# Changes to a nanobody designed against Thiomonas CyaY

The target was the iron-sulfur cluster assembly protein CyaY from Thiomonas.

Target sequence: MSDTLDDTRYLQIAEQAMAAIEAAADAADLDSKRDGSVLRLELDSGDQVIINLQQPTHQVWLASRAGAHHFVWSGSHWCDTRTGETLGAALHRVMQTLDAPSLDLPTL

Starting nanobody, numbered sequentially along the chain: QLQLVESGGGLVQAGGSLRLSCTASGSAQMMGWFRQGPGKEREFVAYITVFIGSTYYADSVKGRFTISRDNAKNTLYLQMNSLKSEDTAVYYCAAISPDGEEWDVWGKGTRVTVSS

Modelled complex:
Amino acid sequence: MSDTLDDTRYLQIAEQAMAAIEAAADAADLDSKRDGSVLRLELDSGDQVIINLQQPTHQVWLASRAGAHHFVWSGSHWCDTRTGETLGAALHRVMQTLDAPSLDLPTL
Amino acid sequence: QLQLVESGGGLVQAGGSLRLSCTASGSAQMMGWFRQGPGKEREFVAYITVFIGSTYYADSVKGRFTISRDNAKNTLYLQMNSLKSEDTAVYYCAAISPDGEEWDVWGKGTRVTVSS
């Protein structure tokens, strides 16, 4: 029962993740733009990393030219629905793949 | 299951224009174009996120190529303007399937030759 997210709790946790990513991007001196449920990171190469909230499925989605990933809340972390990788680890790996600065996301 | 069929390739003079089409038989979360020139590795050209419509272009084509999608026809387009000889390649439509994480669906490709 307490394991099932309602919309309010989903948005609360998902917005915390978005805010953490924005703050990490600012600390890494990356341009970012939030437009509603979509956060776009603009890399020095011109690549984009896109994070968006998918409220109907209670997921957070991550997209770039390297691929796309879907995350669900495990109770403690956002975890990839296919691999179990945390959102923070996935972002770290994607940024490395795109030759971009690491984001410091210890809580994700 | 998801299939991609490209069309629109051909021979065109430098400075000319060409539009590629890619019809998808099902849903995708991302669609894009890649290309492989003679003796070269396949390289990324452009993508669009199907859900939110965000686009991104490789630097070599930015400003000259436009990716777009017709949702009603489930068709991806690549408008190629100001073509150069280095744009000569086989162009592949690609997609990330709804359950995929990588570019897992590929078309057979369509050949574009840019002559001087």

None of these binders was made or assayed, so all structures and binding effects are predictions.

Round 1. A28T and E101Y were applied to the starting binder. A28 had no stable contact, whereas E101 paired backbones with target A68, hydrogen-bonded to target H69 and lay against target H69 and R82, near the like-charged D80. The changes were predicted to diminish binding and were dropped. The variant could not be placed reliably on CyaY, which left the cause unclear.

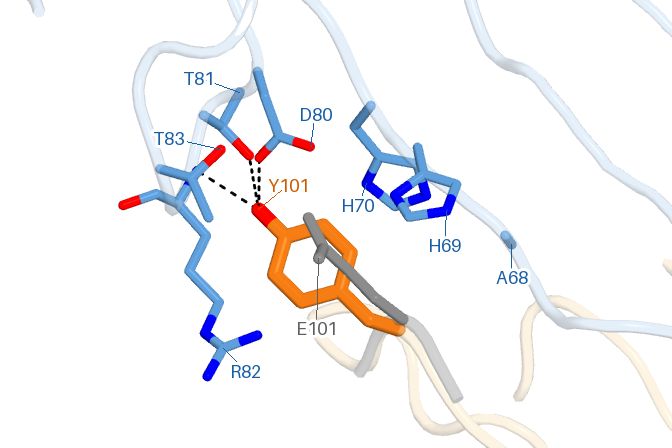
E101Y is shown with the old side chain in gray, the new one in orange and target residues, including A68, H69, D80 and R82, in blue. Throughout, dashed lines are the polar contacts of just the one model drawn; the text counts only contacts that most of the models share.

Round 2. Y56K replaced a tyrosine that rested on target G46 and D47 and hydrogen-bonded to the latter, while W103Q replaced a tryptophan that hydrogen-bonded to the backbone of target R65. The result was inferior by the score, so the starting design stayed. No dependable binding geometry emerged, although losing two aromatic side chains at the interface was a plausible cost.

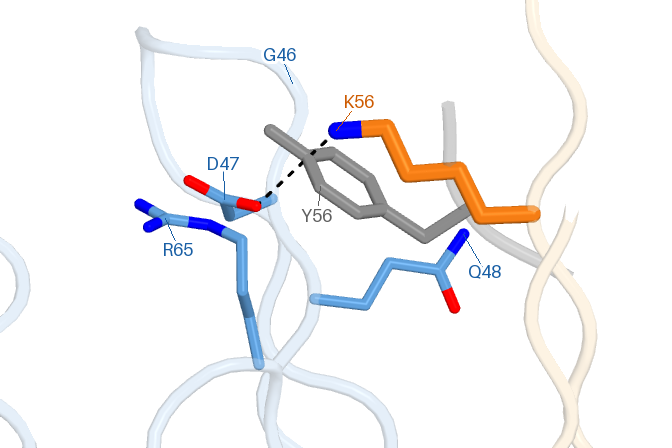
Y56K is shown beside target G46, D47, Q48 and R65.

Round 3. T49V and Y56F each took a hydroxyl out of the binder. T49 had only grazed target I50 and A63, and Y56 had engaged target G46 and D47. Predicted to stabilize the complex, the pair gave the best design so far. V49 still only brushed target I50, but F56 settled against target Q48 and I50, and binder Y47 lost contact with target S64. Less polar side chains probably suited the hydrophobic I50, though neither change was tried alone.

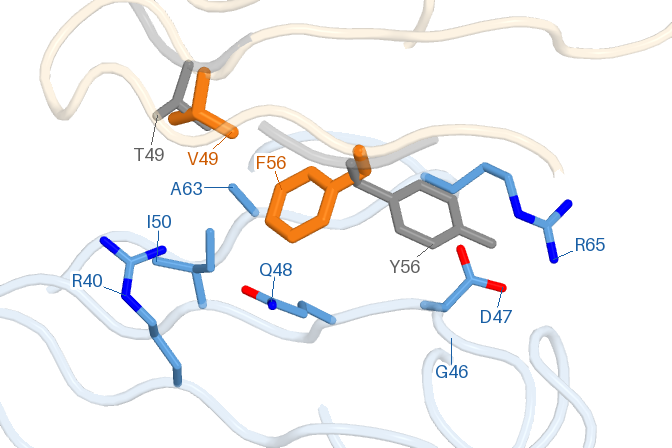
Y56F and T49V are shown with target G46, D47, Q48, I50 and A63.

Round 4. G53D put an aspartate in place of a binder glycine that had no lasting contact with CyaY. It was predicted to be beneficial and was carried forward. The aspartate found no steady partner on the target either, so the contacts did not explain the gain.

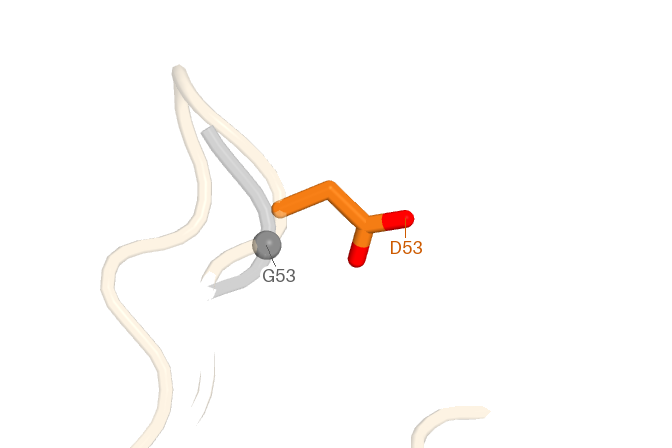
G53D is shown with no target residue near enough to be drawn.

Round 5. Y47L and F51V swapped two aromatic residues for smaller aliphatic ones. In the best design so far, Y47 leaned on target R65, and F51 on target N52 and W61. This variant was predicted to destabilize the complex and was set aside. L47 still met target R65, but V51 reached only target W61, and binder V49 came away from target A63. The smaller side chains probably covered this surface less fully.

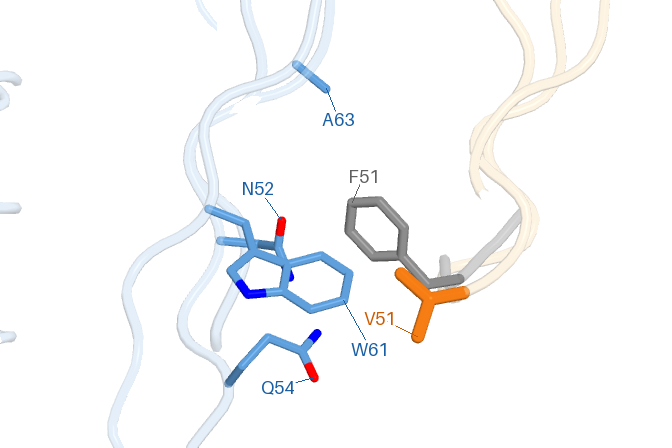
F51V is shown near target N52, Q54, W61 and A63.

Round 6. Q29N and W103E altered two hydrogen-bonding residues, Q29 having bonded to target H70 and W103 to the backbone of target R65. Binding was predicted to diminish sharply, and neither change was kept. The model gave no trustworthy placement. Asparagine may have been too short to reach its partner, and a glutamate carboxylate could not replace the indole as a hydrogen-bond donor.

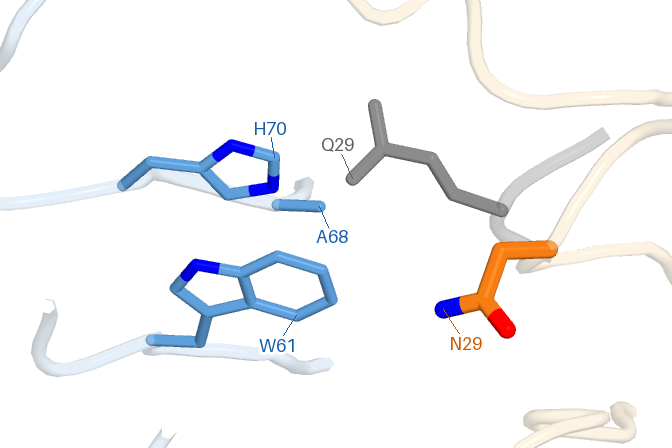
Q29N is shown with target W61, A68 and H70, the variant overlaid on the earlier design's pose.

Round 7. V49A shortened a side chain that sat on target A63. Alongside it, E101V removed the glutamate that hydrogen-bonded to target H69 and lay along target H69 and R82. The combination was predicted to be strongly deleterious and was discarded. A49 had no stable contact, while V101 kept the packing and the backbone pairing with target A68 but lost the bond to H69. Either loss could have contributed.

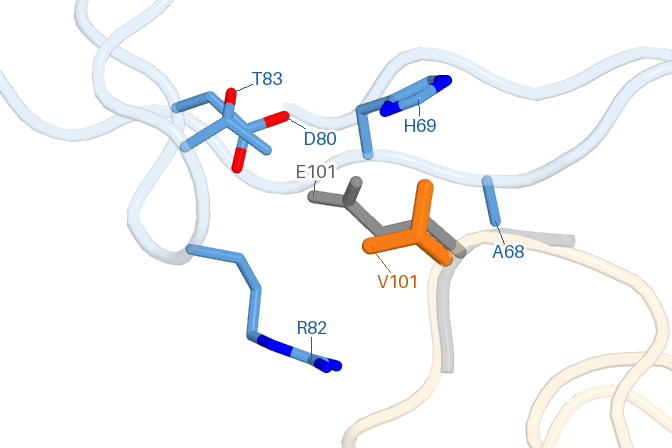
E101V is shown among target A68, H69, D80 and R82.

Round 8. F51I and I96L changed the binder's ring on target N52 and W61 and its isoleucine over target G67 and A68. By the score, the variant was inferior to the best design so far. The binder shifted, leaving I51 on target V38 and L96 on target G67 alone. Binder Q29 gained contact with target W61, and binder M30 with target A63 and S64. These apparently did not offset the loss of the binder's Q29 and S54 hydrogen bonds, to target H70 and R40 respectively, and its V49 contact with target A63.

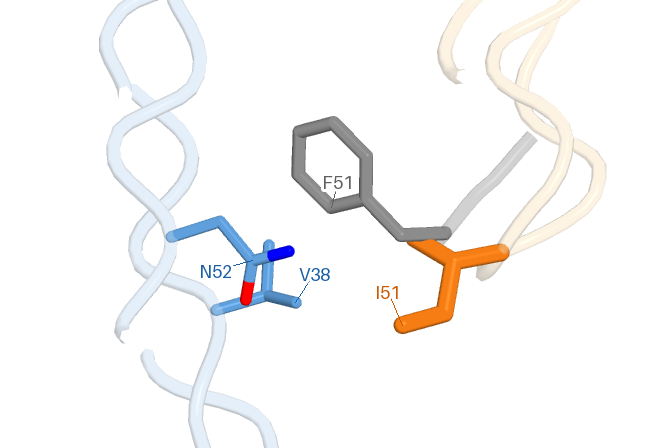
F51I is shown with target V38 and N52, the old binder overlaid on the new pose.

Round 9. I96R alone replaced the isoleucine lying over target G67 and A68. It was predicted to destabilize the complex greatly, so I96 stayed. No reliable arrangement of the two proteins was found. A long, charged side chain was probably hard to accommodate against these small, uncharged residues.

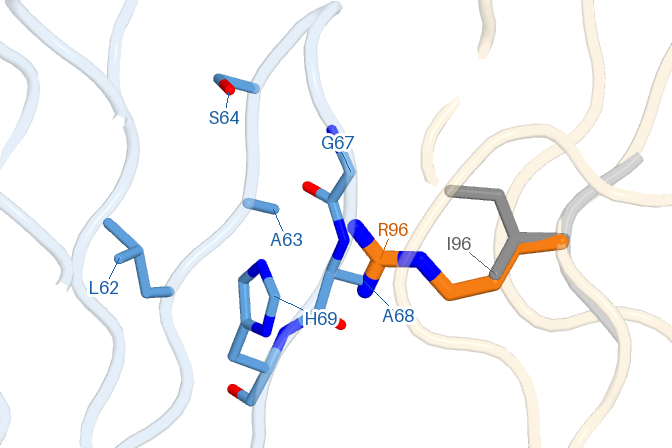
I96R is shown near target S64, G67, A68 and H69, the variant overlaid on the earlier design's pose.

Round 10. F51Y added a hydroxyl to the ring on target N52 and W61, and I52V trimmed the binder residue touching target V38. The variant was superior by the score and became the best design so far. Y51 kept both ring contacts, while binder V52 now met target I50. Preserving the aromatic packing beside a smaller neighbor may have improved the fit, but the two contributions could not be separated.

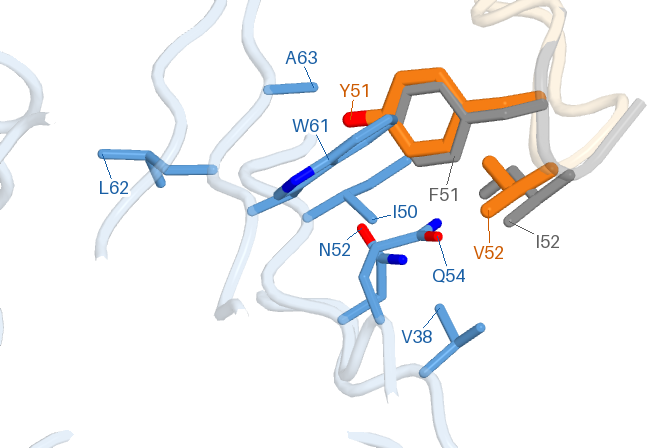
F51Y and I52V are shown with target V38, I50, N52 and W61.

Round 11. E101D shortened the glutamate that lay against target A68, H69 and R82 and hydrogen-bonded to H69. The change was predicted to be deleterious and was not retained. D101 kept the backbone pairing with target A68 and gained a salt bridge to target R82, but lost the H69 bond and the A68 packing, and remained near the negative charge of target D80. The salt bridge apparently counted for less than those losses.

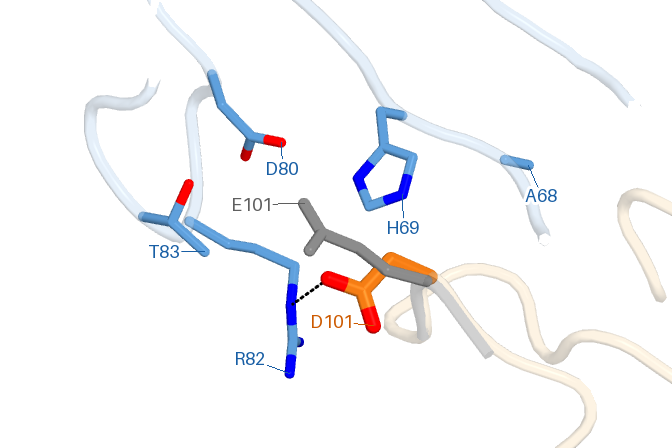
E101D is shown beside target A68, H69, D80 and R82.

Round 12. Y47H and Y51E replaced two binder tyrosines. Y47 had rested on target R65 and hydrogen-bonded to its backbone, and Y51 had covered target N52 and W61. Far inferior by the score, the variant was dropped. Its position on CyaY was uncertain, but histidine may have lacked the reach of tyrosine, and a carboxylate was probably a poor partner for the ring of target W61.

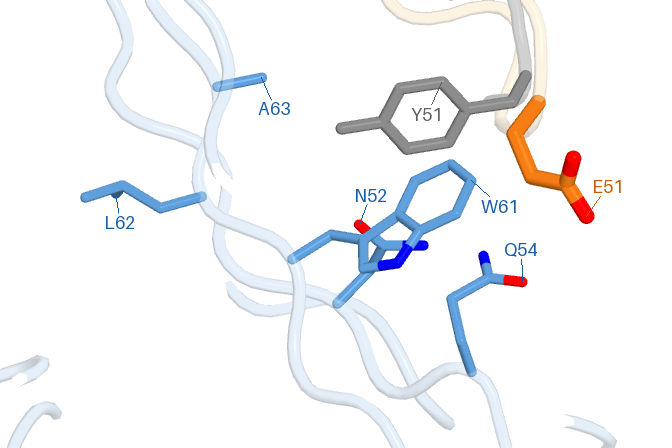
Y51E is shown near target N52, Q54, W61 and A63.

Round 13. S54A removed the hydroxyl that hydrogen-bonded to target R40, and F56Y restored one to the ring lying on target Q48 and I50. Together they were predicted to diminish binding, and both were discarded. A54 only skimmed target R40 and I50, and Y56 returned to target G46 and D47. Binder Y47 switched its hydrogen bond from the backbone of target R65 to that of target Q48. Losing the R40 bond and moving the ring off I50 were both plausible costs.

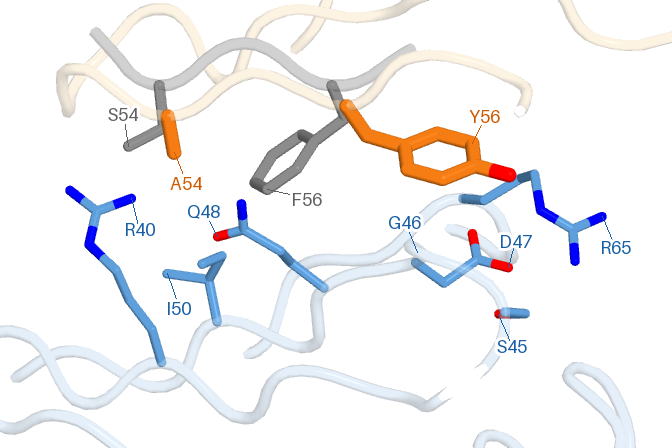
F56Y and S54A are shown with target R40, G46, D47, Q48 and I50.

Round 14. V52I enlarged the binder residue touching target I50, while E101Y replaced the glutamate set against target A68, H69 and R82. The pair was predicted to destabilize the complex markedly and was not kept. Binder I52 went back to target V38. Y101 retained the backbone pairing and lay on target H69 and R82, but made no hydrogen bond to H69, suggesting that bulk could not stand in for that polar contact.

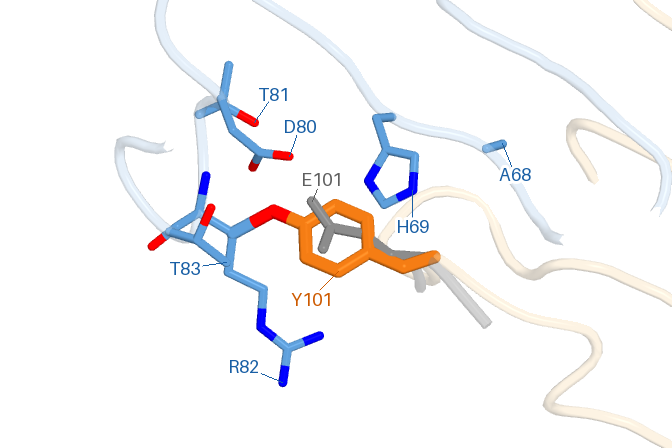
E101Y is shown among target A68, H69, D80, T81 and R82.

Round 15. F56Y was combined with E101Y, changing the ring on target Q48 and I50 and the glutamate bonded to target H69. The predicted effect was strongly deleterious, and the best design so far stood. Y56 lay on target G46 and D47 and hydrogen-bonded to their backbones, Y101 extended to target T83, and binder V52 gained target V38 and N52. However, the bond to target H69 disappeared, as did binder Y47's bond to target R65. Those losses and the ring's departure from target I50 probably outweighed the additions.

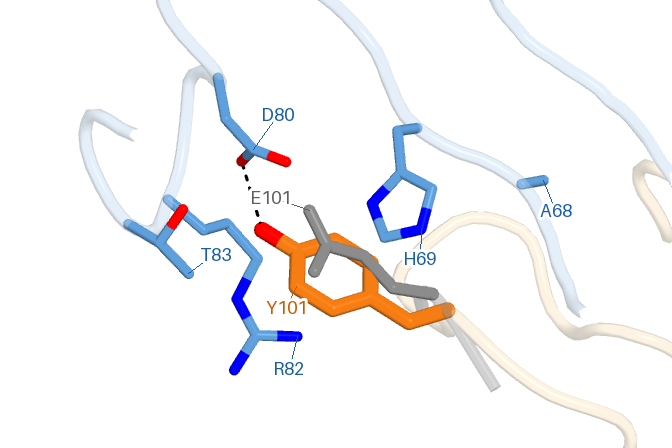
E101Y is shown beside target A68, H69, D80, R82 and T83.

Round 16. P98W replaced a proline that scarcely reached target H70, and E101N put a neutral amide in place of the glutamate bonded to target H69 near target D80. The changes were predicted to boost binding and were carried forward. W98 lay against target W61, and binder Q29 gained contact with target A68. N101 left target R82 but kept the backbone pairing and the H69 bond, adding hydrogen bonds to target D80 and the A68 backbone. The gain may have come from aromatic packing, from trading charge repulsion for hydrogen bonds, or from both.

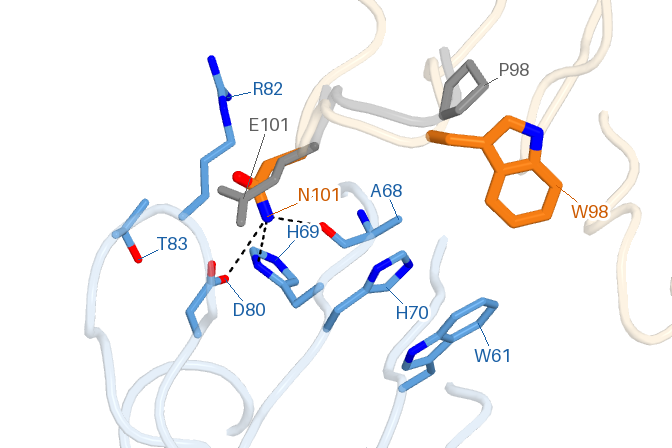
E101N and P98W are shown with target W61, A68, H69, H70 and D80.

Round 17. I96M changed the residue over target G67 and A68, and N101S shortened the asparagine bonded to target A68, H69 and D80. The variant was far inferior by the score and was set aside. M96 covered the same residues as isoleucine, but S101 kept only the backbone pairing with target A68. Serine was probably too short to sustain the polar network, though methionine may also have carried a cost.

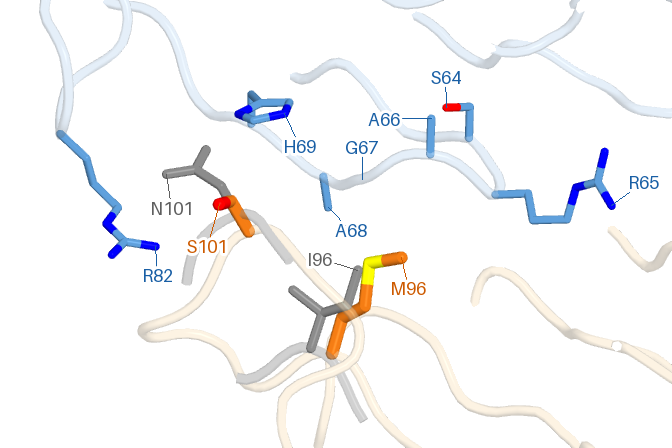
N101S and I96M are shown near target G67, A68, H69 and R82.

The best design overall came from round 16 and carried T49V, F51Y, I52V, G53D, Y56F, P98W and E101N. It was far superior to the starting design by the score, and its interface was predicted with confidence.

Final sequence: QLQLVESGGGLVQAGGSLRLSCTASGSAQMMGWFRQGPGKEREFVAYIVVYVDSTFYADSVKGRFTISRDNAKNTLYLQMNSLKSEDTAVYYCAAISWDGNEWDVWGKGTRVTVSS

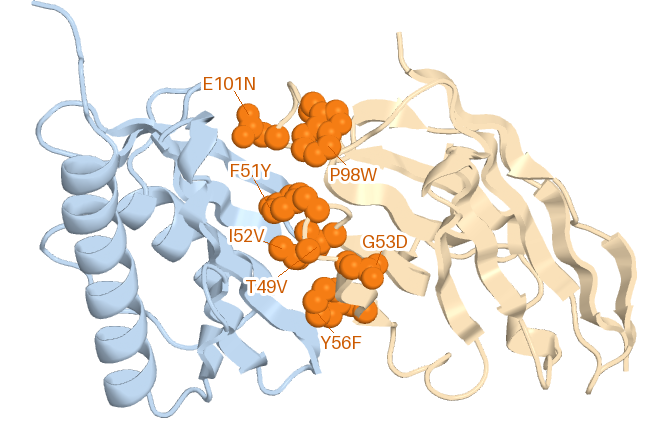
The whole final complex is shown with the target in pale blue, the binder in pale orange and the side chains that differ from the start as orange spheres.

The predictions favored a binder that covered CyaY's strands with aromatic and branched hydrophobic side chains. Among the binder's rings, Y51 lay on target N52 and W61, W98 on target W61, and F56 on target Q48 and I50. Binder V49 met target A63, binder V52 ended on target V38, and binder I96 covered target G67 and A68. Most of these choices were tried in paired changes, so their individual worth remained uncertain. Binder D53 was favored on its own, without a steady target contact.

Polar contacts accompanied this packing. At binder position 101, the favored design had an asparagine that could hydrogen-bond to target A68, H69 and D80 without bringing a negative charge. It also kept binder Q29 bonded to target H70, binder S54 bonded to target R40, and the binder's aromatic F44, Y47 and W103 around target R65.

The predictions argued against arginine at binder position 96 and against variants that lost the ring at 51, returned to tyrosine at 56, or replaced Q29, Y47, S54 or W103. They also consistently disfavored variants whose residue 101 gave up the hydrogen bond to target H69, even when it gained a salt bridge or wider packing.